Client: The target is a DUF3757 domain-containing protein from Pseudomonas: MVIALFTGNAYADTATCPHTATIKEQPLKDGGFSYSAPGPEGRMWTGENEYAAKSYLGEVNFTNAKFNTDSQAVICSYEGDGEAGIRLALKPFNQWKAANGTAWQKQDCADSDISKCSFEYQK

The starting antibody Fv, with heavy (HC) and light (LC) chains each numbered sequentially, is: VH: QVQLQQSGPRLVRPSQTLSLTCAISGDSSRKGIPDFSWIRQSPSRGLEWLGRTTRKTTWTNEYAVSVKSRITVNPDTSRNQFTLQLNSVTPEDTALYYCARPLGKFNIGNLGYWGQGTLVTVSS VL: QSALTQPASVSGSPGQSITISCTGTSSDVGDYTPVTWYQQHPDKAPKVLLYYNSIRASGVSSRFSGSKSGNTASLTISGLQAEDQADYHCSSDASEDNLVFGGGTKLTVL

Predicted complex (target, then binder):
């Protein structure tokens, strides 16, 4: 007999910002690059930097995540030395909350370890 | 390499408007980052951010509360410059004024390019 | 009246380690807002040293390190050298893109 385990009210899923290895870049028509990465439920993290050089994706590391309560978006930021910077966003994350044991302070998480900025949400 | 070159008067009388210009050169990126700040420095108060102008669709401004009623920052794209105007100055506005730009679009809190500074004295 | 509090001065001898603190409110320094450190030599503009509390800017020696605990960020300089004599400033991007700076710390190398 497989016992259906007792879960609280949380069939919430857990997610993180995408690892840099999963981010793909594509040139924008008027300069710079767009970026995308696979997200939960087949959705895509997306963003643009019209000032980006091709080398940016190879120069950046994750630095922080933010949750925007108005748009219900999670915004993932990746920075390198100098000018390199990439941001990706995905929305909505319904009933967002910080995962336990993370570096979230309210709606902001600054940590180089993506797993320290994991969060929960309702599908 | 990006360079910011400042110009403007060194002496301003009380109640007048302080006006400074910052010229941008040497930017090898496509159009440069359209995000510019003014900061001032005095022995008694240290570094003090005054405001910024940025362009997304249009130019928008954000100003420090302490000067918000007296300050304007304006871009001049035809001359690749931006200006600071501070109205109704008093001797407490005596300071070394800097213009600055972030290193990149998403590095706002990381002002990587600074002008040479302009020491402005406000006195009669 | 700086939004962030730094000691006015610190001093050390060559080869020693020193630490400069930067203390603010929970909204200015706490776990909500990362801190940037600048080094400023006389008659020069500030130069970024560390950002996001502890990440060194390009070309900055590993003798410079940073940390943050509670509402206090710290800059540590190990193996102190004569060229480290300068003013040091902390900043945060507190609340919605407003930059705030500390009052600055003069480091004297004896």
């Amino acid at each position: 007999m497989v016992i259906a385990l007792f879960t609280g009210n949380a069939y919430a899923d857990t997610a993180t910002c995408p690892h840099t290895a999963t981010i793909k870049e594509q040139p924008l028509k008027d300069g710079g690059f767009s970026y995308s990465a696979p997200g939960p439920e087949g959705r895509m993290w997306t963003g643009e930097n019209e000032y980006a050089a091709k080398s940016y994706l190879g120069e950046v590391n994750f630095t922080n995540a933010k949750f925007n309560t108005d748009s219900q978006a999670v915004i993932c930021s990746y920075e390198g030395d100098g000018e390199a910077g990439i941001r990706l966003a995905l929305k909505p994350f319904n009933q967002w909350k910080a995962a336990n044991g993370t570096a979230w302070q309210k709606q902001d998480c600054a940590d180089s370890d993506i797993s320290k900025c994991s969060f929960e949400y309702q599908k | 390499q990006v360079q910011l070159q400042q110009s403007g008067p060194r002496l301003v009388r009380p109640s007048q408007t302080l006006s400074l210009t910052c010229a941008i050169s040497g930017d090898s990126s496509r159009k440069g980052i359209p995000d510019f700040s003014w900061i001032r420095q005095s022995p008694s108060r240290g570094l003090e951010w005054l405001g910024r102008t940025t362009r997304k669709t249009t130019w928008t401004n954000e100003y420090a509360v302490s000067v918000k009623s007296r300050i304007t920052v304006n871009p001049d794209t035809s001359r690749n410059q931006f200006t600071l105007q501070l109205n109704s100055v008093t001797p407490e506005d005596t300071a070394l004024y800097y213009c600055a730009r972030p290193l990149g679009k998403f590095n706002i809190g990381n002002l990587g390019y600074w002008g040479q500074g302009t020491l402005v004295t406000v006195s009669s | 009246q700086s939004a962030l509090t730094q000691p006015a001065s610190v001093s050390g001898s060559p080869g020693q380690s020193i630490t400069i603190s930067c203390t603010g409110t929970s909204s200015d320094v706490g776990d909500y807002t990362p801190v940037t450190w600048y080094q400023q030599h006389p008659d020069k503009a500030p130069k970024v040293l560390l950002y996001y509390n502890s990440i060194r800017a390009s070309g900055v020696s590993s003798r410079f390190s940073g940390s943050k605990s509670g509402n206090t960020a710290s800059l540590t300089i190990s193996g102190l050298q004569a060229e480290d004599q300068a003013d040091y400033h902390c900043s945060s991007d507190a609340s919605e893109d407003n930059l705030v700076f500390g009052g600055g710390t003069k480091l004297t190398v004896l």

Consultant: All structures and binding outcomes here are predictions from modelled complexes, not measurements.

Client: I only have budget for mutants that improve binding. Does HC R101Q, N107S and Y113W with LC S58G qualify?

Consultant: It doesn't; predicted binding goes down. In the starting design, HC R101 forms a salt bridge with target E83, which HC Y113 grazes. HC N107 hydrogen-bonds to target E79, and LC S58 rests on target D81. The mutant has no reliable pose, so losing these contacts is only a plausible cause.

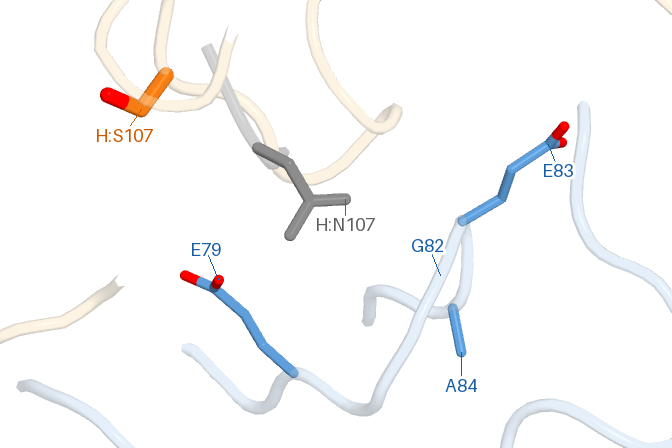
HC N107S is overlaid on the earlier pose near target E79 and E83, with the old side chain gray, the new orange and target residues blue. Here and below, any dashes link polar atoms that lie close in one sampled model; the text goes by what most predictions agree on, which may be fewer bonds.

Client: If we swap in HC L103Y, K105L and F106G with LC I55T, does the binder hold on differently?

Consultant: Yes, its predicted hold loosens, and its placement is uncertain. HC F106 originally lies across target N49, G85, I86 and R87. Glycine has no side chain to cover that surface, though the other mutations may contribute.

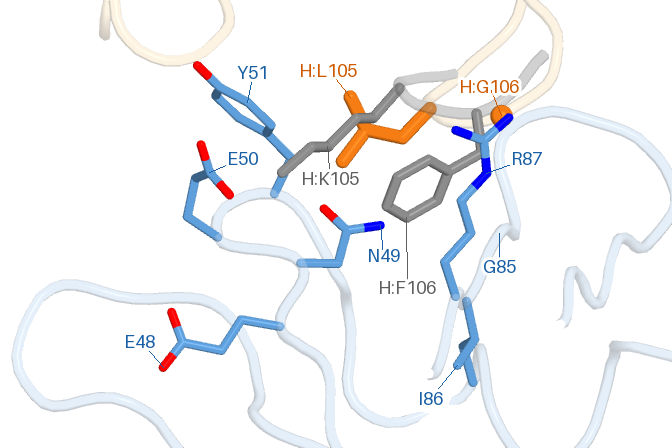
HC K105L and F106G are overlaid on the earlier pose near target N49, E50, Y51 and R87.

Client: Does LC P34F weaken or strengthen the association?

Consultant: It greatly strengthens the predicted association and becomes the running best. This CDR-L1 proline has no steady contact, whereas phenylalanine reaches target N64, K66, D108, C109 and A110. The broad ring probably fills unused space. Elsewhere, HC F106 gains a backbone hydrogen bond to target R87, while LC Y52 leaves target A110.

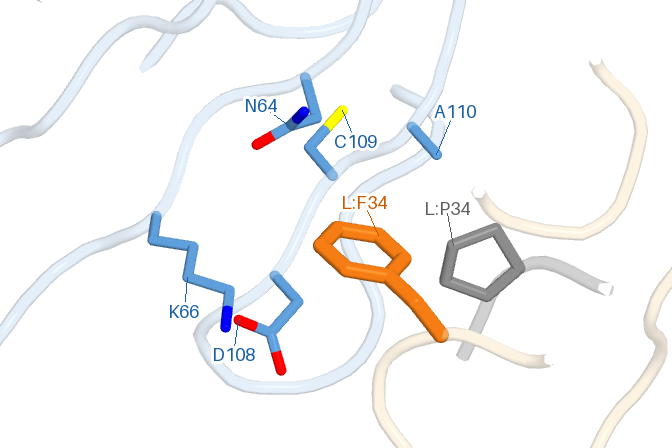
LC P34F is shown with target N64, K66, D108, C109 and A110.

Client: Can HC R30L, I33L, L103F and Y113I be regarded as beneficial?

Consultant: No, they are predicted to be highly detrimental. HC I33 sits against target Y51 beforehand, while the other three only skim the target. No dependable pose emerges to explain the loss.

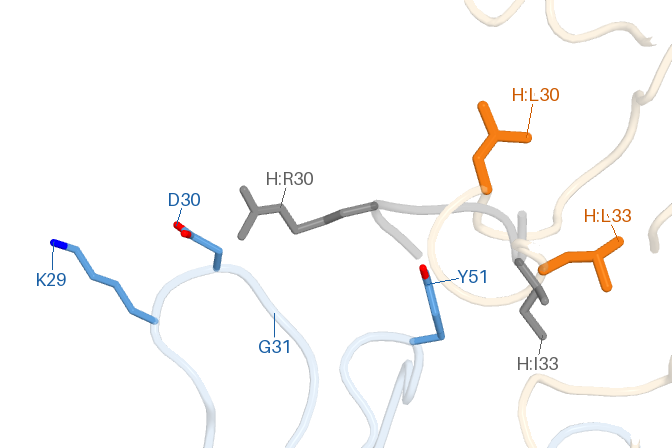
HC R30L and I33L are overlaid on the earlier pose near target D30, G31 and Y51.

Client: Any binding penalty from HC K31S and I33L with LC D31Y and T33S?

Consultant: Yes, a predicted penalty. Both new LC residues hydrogen-bond to target D108, but HC positions 31 and 33 lose their packing against target Y51. That loss may outweigh the added bonds.

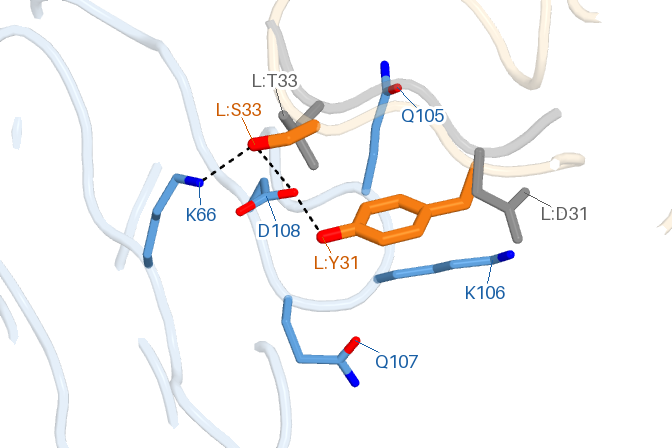
LC D31Y and T33S are shown with target K66, K106 and D108.

Client: Do HC S28I, R30N and N107F with LC D31Y make the binder stickier?

Consultant: No, it is predicted to be far less sticky. The original residues touch the target lightly at most in the running best, and the mutant cannot be placed reliably, so the contacts offer no explanation.

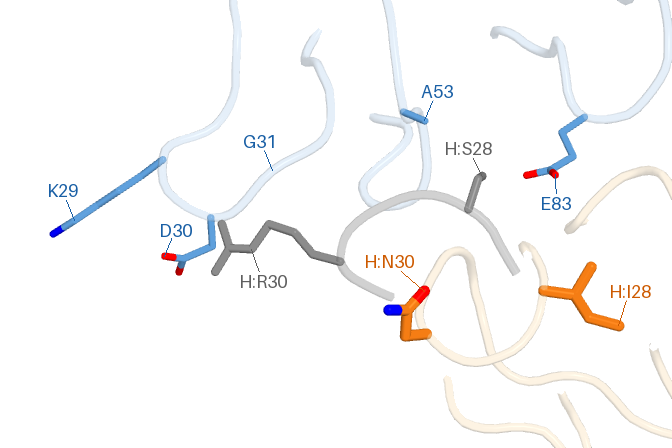
HC R30N and S28I are overlaid on the earlier pose near target D30, A53 and E83.

Client: Does HC G32D qualify for my budget?

Consultant: It doesn't; predicted binding drops sharply, leaving no convincing pose. This CDR-H1 glycine just brushes target Y51. Aspartate might distort the loop or bring unwelcome charge toward an acidic surface.

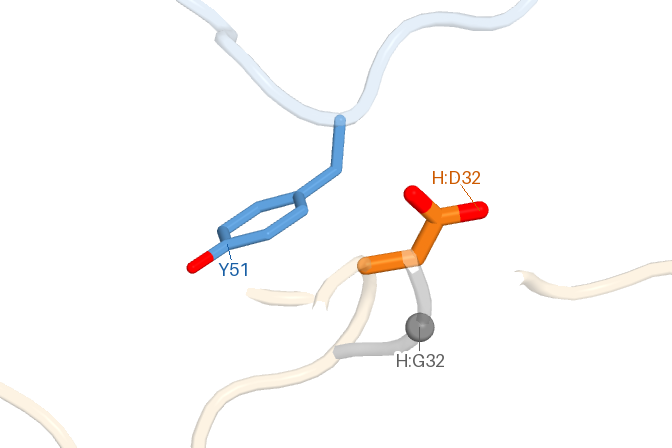
HC G32D is overlaid on the earlier pose near target Y51.

Client: Does swapping in HC L103Q with LC T33Y, N53R and I55T change the hold?

Consultant: Yes, the predicted hold is much weaker. LC T33 originally rests on target D108, and LC I55 on target T63. Tyrosine could crowd the first contact and threonine shrink the second, but the new arrangement is unresolved.

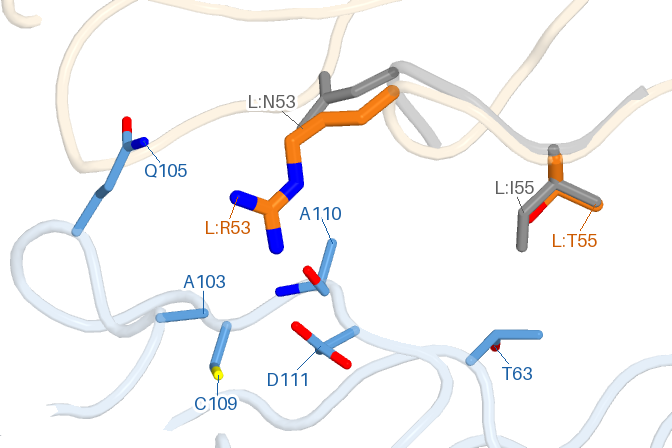
LC N53R and I55T are overlaid on the earlier pose near target T63 and A110.

Client: Does HC K105I weaken or strengthen the association?

Consultant: Neither, by prediction, so it is not kept. This CDR-H3 position loses its salt bridge to target E50 but stays against target Y51, and LC Y52 gains a hydrogen bond to target N64. The charge seems dispensable when a hydrophobic side chain preserves the packing.

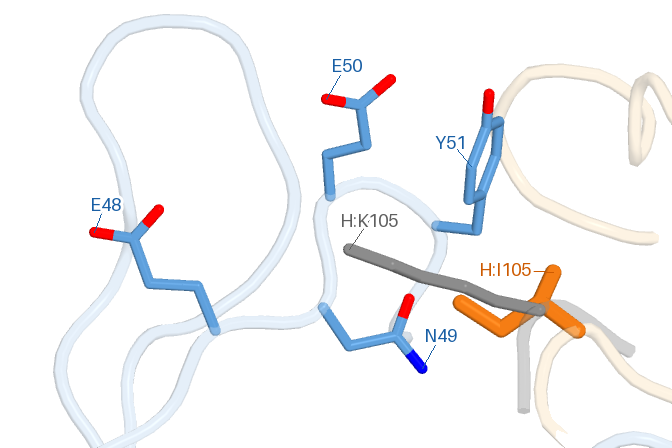
HC K105I is shown with target N49, E50 and Y51.

Client: Are HC P34V and N107A with LC Y52H and N53Q beneficial for engagement?

Consultant: No, they are strongly detrimental in the prediction, with no settled pose. In the running best, LC Y52 lies against target T63 and N64 and hydrogen-bonds to target E79, a reach the shorter histidine may lack. HC P34's contact with target Y51 is also at risk.

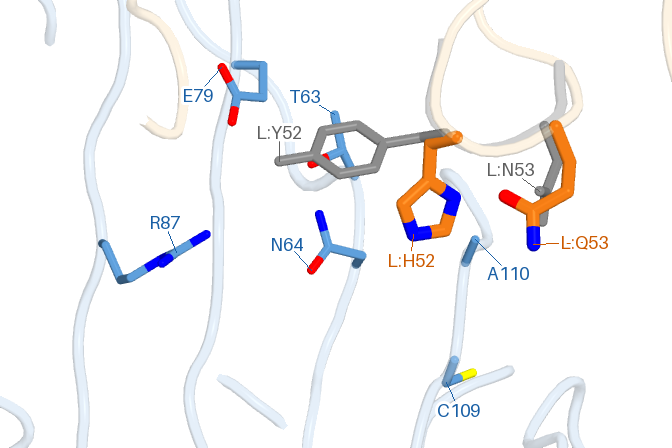
LC Y52H and N53Q are overlaid on the earlier pose near target T63, N64, E79 and A110.

Client: Any penalty from HC I33V and F106H with LC Y52A and N53L?

Consultant: Yes, a large predicted one. Two well-packed aromatics change together: HC F106 becomes more polar and LC Y52 loses its ring. That likely costs packing, although the new contacts are uncertain.

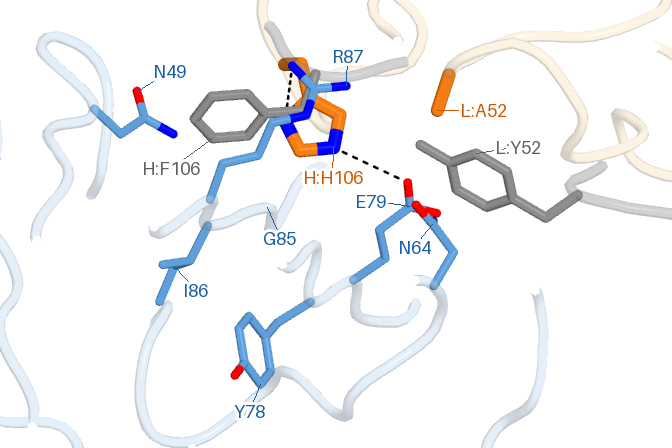
HC F106H and LC Y52A are shown with target N49, N64, E79 and R87.

Client: Do HC S29G, K31R and I33V with LC T33V make it stickier?

Consultant: No, much less sticky as modelled. HC R31 still meets target Y51, and LC V33 still meets target D108. HC V33 loses target Y51 and HC G29 a faint touch on target A53, but these modest changes don't fully explain the drop.

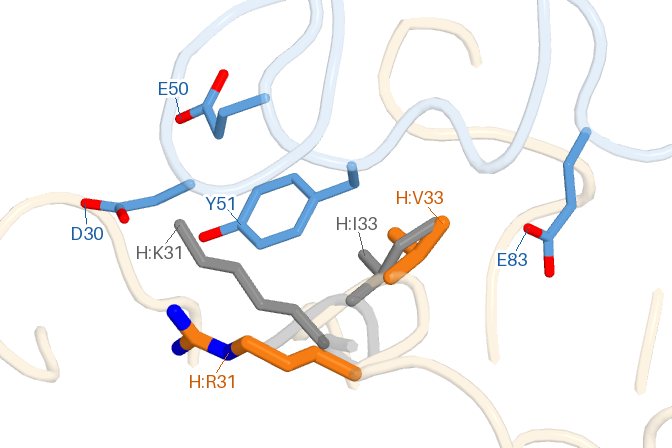
HC K31R and I33V are shown with target D30, Y51 and E83.

Client: Do HC P34D and F106E with LC F34N and D93W earn a place in my budget?

Consultant: They don't; computed binding falls steeply, and no trustworthy pose remains. HC P34, HC F106 and LC F34 all press nonpolar rings against the target. Polar replacements probably forfeit that packing, and the new acids may repel target E50 or E79.

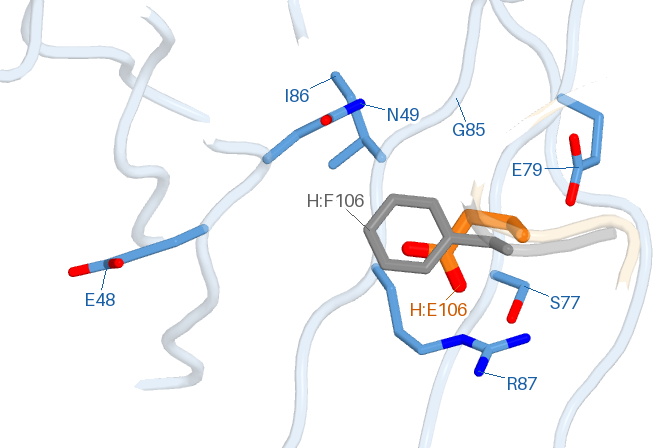
HC F106E is overlaid on the earlier pose near target N49, E79 and R87.

Client: With HC I33L, K105G and F106R plus LC I55V, does it hold on differently?

Consultant: Yes, it is expected to lose much of its hold. Glycine removes the side chain that meets target E50 and Y51, and arginine puts positive charge where HC F106 meets target R87. Either could hurt, but the pose is too uncertain to tell.

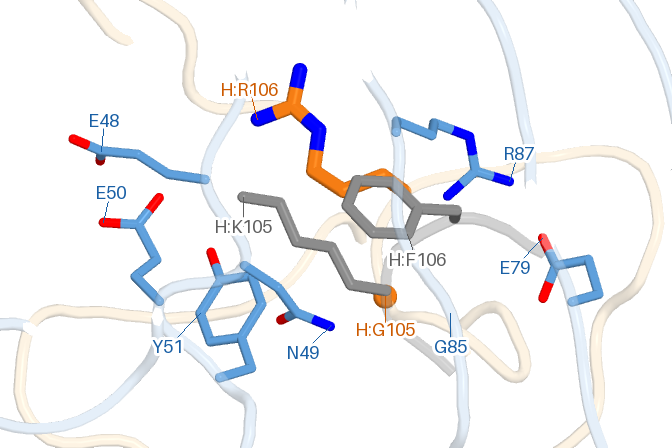
HC F106R and K105G are shown with target E50, Y51 and R87.

Client: Does LC F34V weaken or strengthen the association?

Consultant: It greatly weakens the modelled association. Phenylalanine spans the patch around target N64, K66 and D108, whereas valine only grazes target A110. Like the original proline, it appears too short, so hydrophobicity alone seems insufficient.

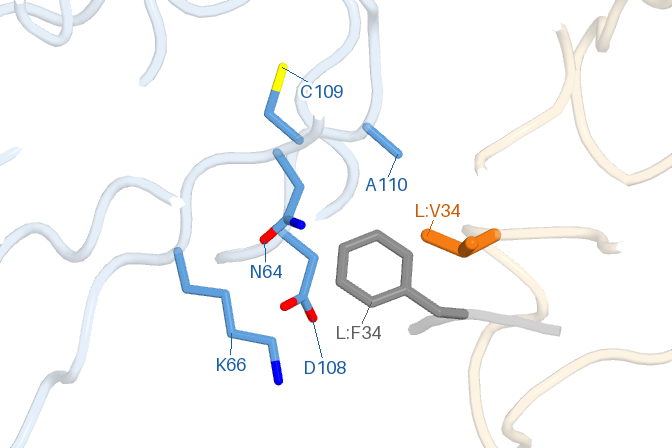
LC F34V is shown with target N64, K66, D108 and A110.

Client: Can HC R30K, L103K and K105I with LC T33S be regarded as beneficial?

Consultant: Yes, the predicted benefit is large, making this the running best. Where leucine only skims the surface, HC K103 rests on target G82 and hydrogen-bonds to the backbone of target D81. Lysine plausibly suits this acidic loop. HC I105 gives up the bridge to target E50 but lies against target N49 and Y51, while HC K30 and LC S33 make less contact than their predecessors.

Elsewhere, HC K31 and LC D31 gain hydrogen bonds to the backbones of target D30 and Q107 respectively, and HC I33 settles against target E83. HC K105I is neutral alone, and no single mutation can take the credit.

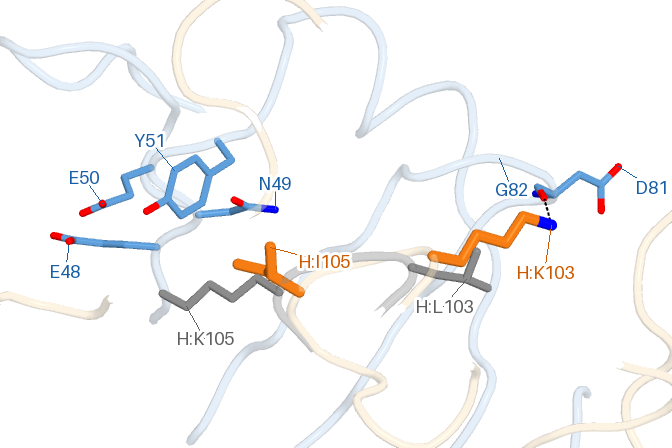
HC K105I and L103K are shown with target N49, Y51, D81 and G82.

Client: Any binding penalty from HC P34L?

Consultant: Yes, a heavy predicted penalty. Proline sits against target Y51, but leucine finds no steady contact. HC K31 and I105 also leave that tyrosine, and the bond to target D30 disappears. Proline's rigidity may organize this whole cluster, and new CDR-H3 contacts with target E79 and G85 don't compensate.

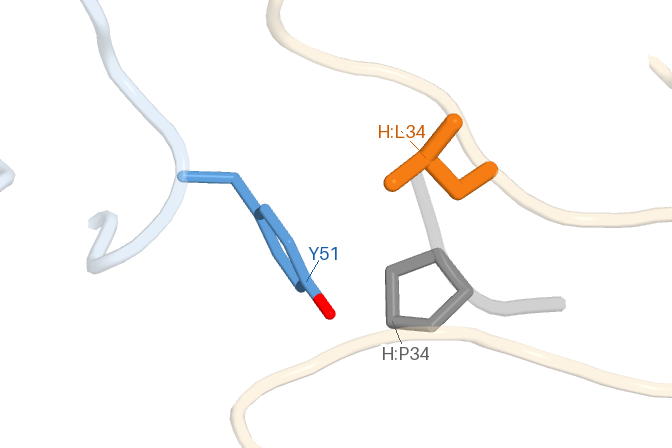
HC P34L is shown with target Y51.

Client: Which design is best overall?

Consultant: The one carrying HC R30K, L103K and K105I with LC T33S and P34F. It has a confidently modelled interface and is predicted to bind far better than the start: VH: QVQLQQSGPRLVRPSQTLSLTCAISGDSSKKGIPDFSWIRQSPSRGLEWLGRTTRKTTWTNEYAVSVKSRITVNPDTSRNQFTLQLNSVTPEDTALYYCARPKGIFNIGNLGYWGQGTLVTVSS VL: QSALTQPASVSGSPGQSITISCTGTSSDVGDYSFVTWYQQHPDKAPKVLLYYNSIRASGVSSRFSGSKSGNTASLTISGLQAEDQADYHCSSDASEDNLVFGGGTKLTVL

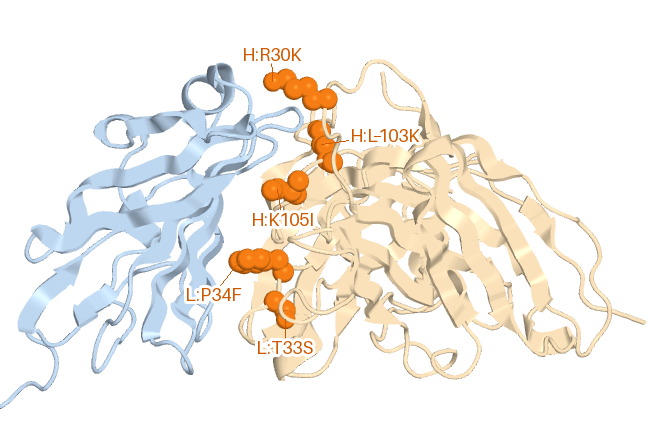
The final complex shows the target in pale blue and the binder in pale orange, with side chains that differ from the start as orange spheres.

Client: What does this target want from a binder?

Consultant: The predictions favor aromatic rings against its strands. The clearest case is LC F34, across target N64, K66 and D108 to A110. HC F106 on target G85 to R87 and LC Y52 by target T63, N64 and E79 also look important, though they are only changed alongside other residues.

Around target Y51, they favor keeping HC G32 and P34, probably HC K31 and I33 too, with lysine or isoleucine packing at HC 105. Complementary charge appears to suit the rest: HC R101 and K103 at the target's D81 to E83 loop, LC K68 at target D108, and LC E96 at target K66 and R87.

They argue against small side chains at LC 34, aspartate at HC 32, leucine at HC 34, and trading established packing for extra hydrogen bonds.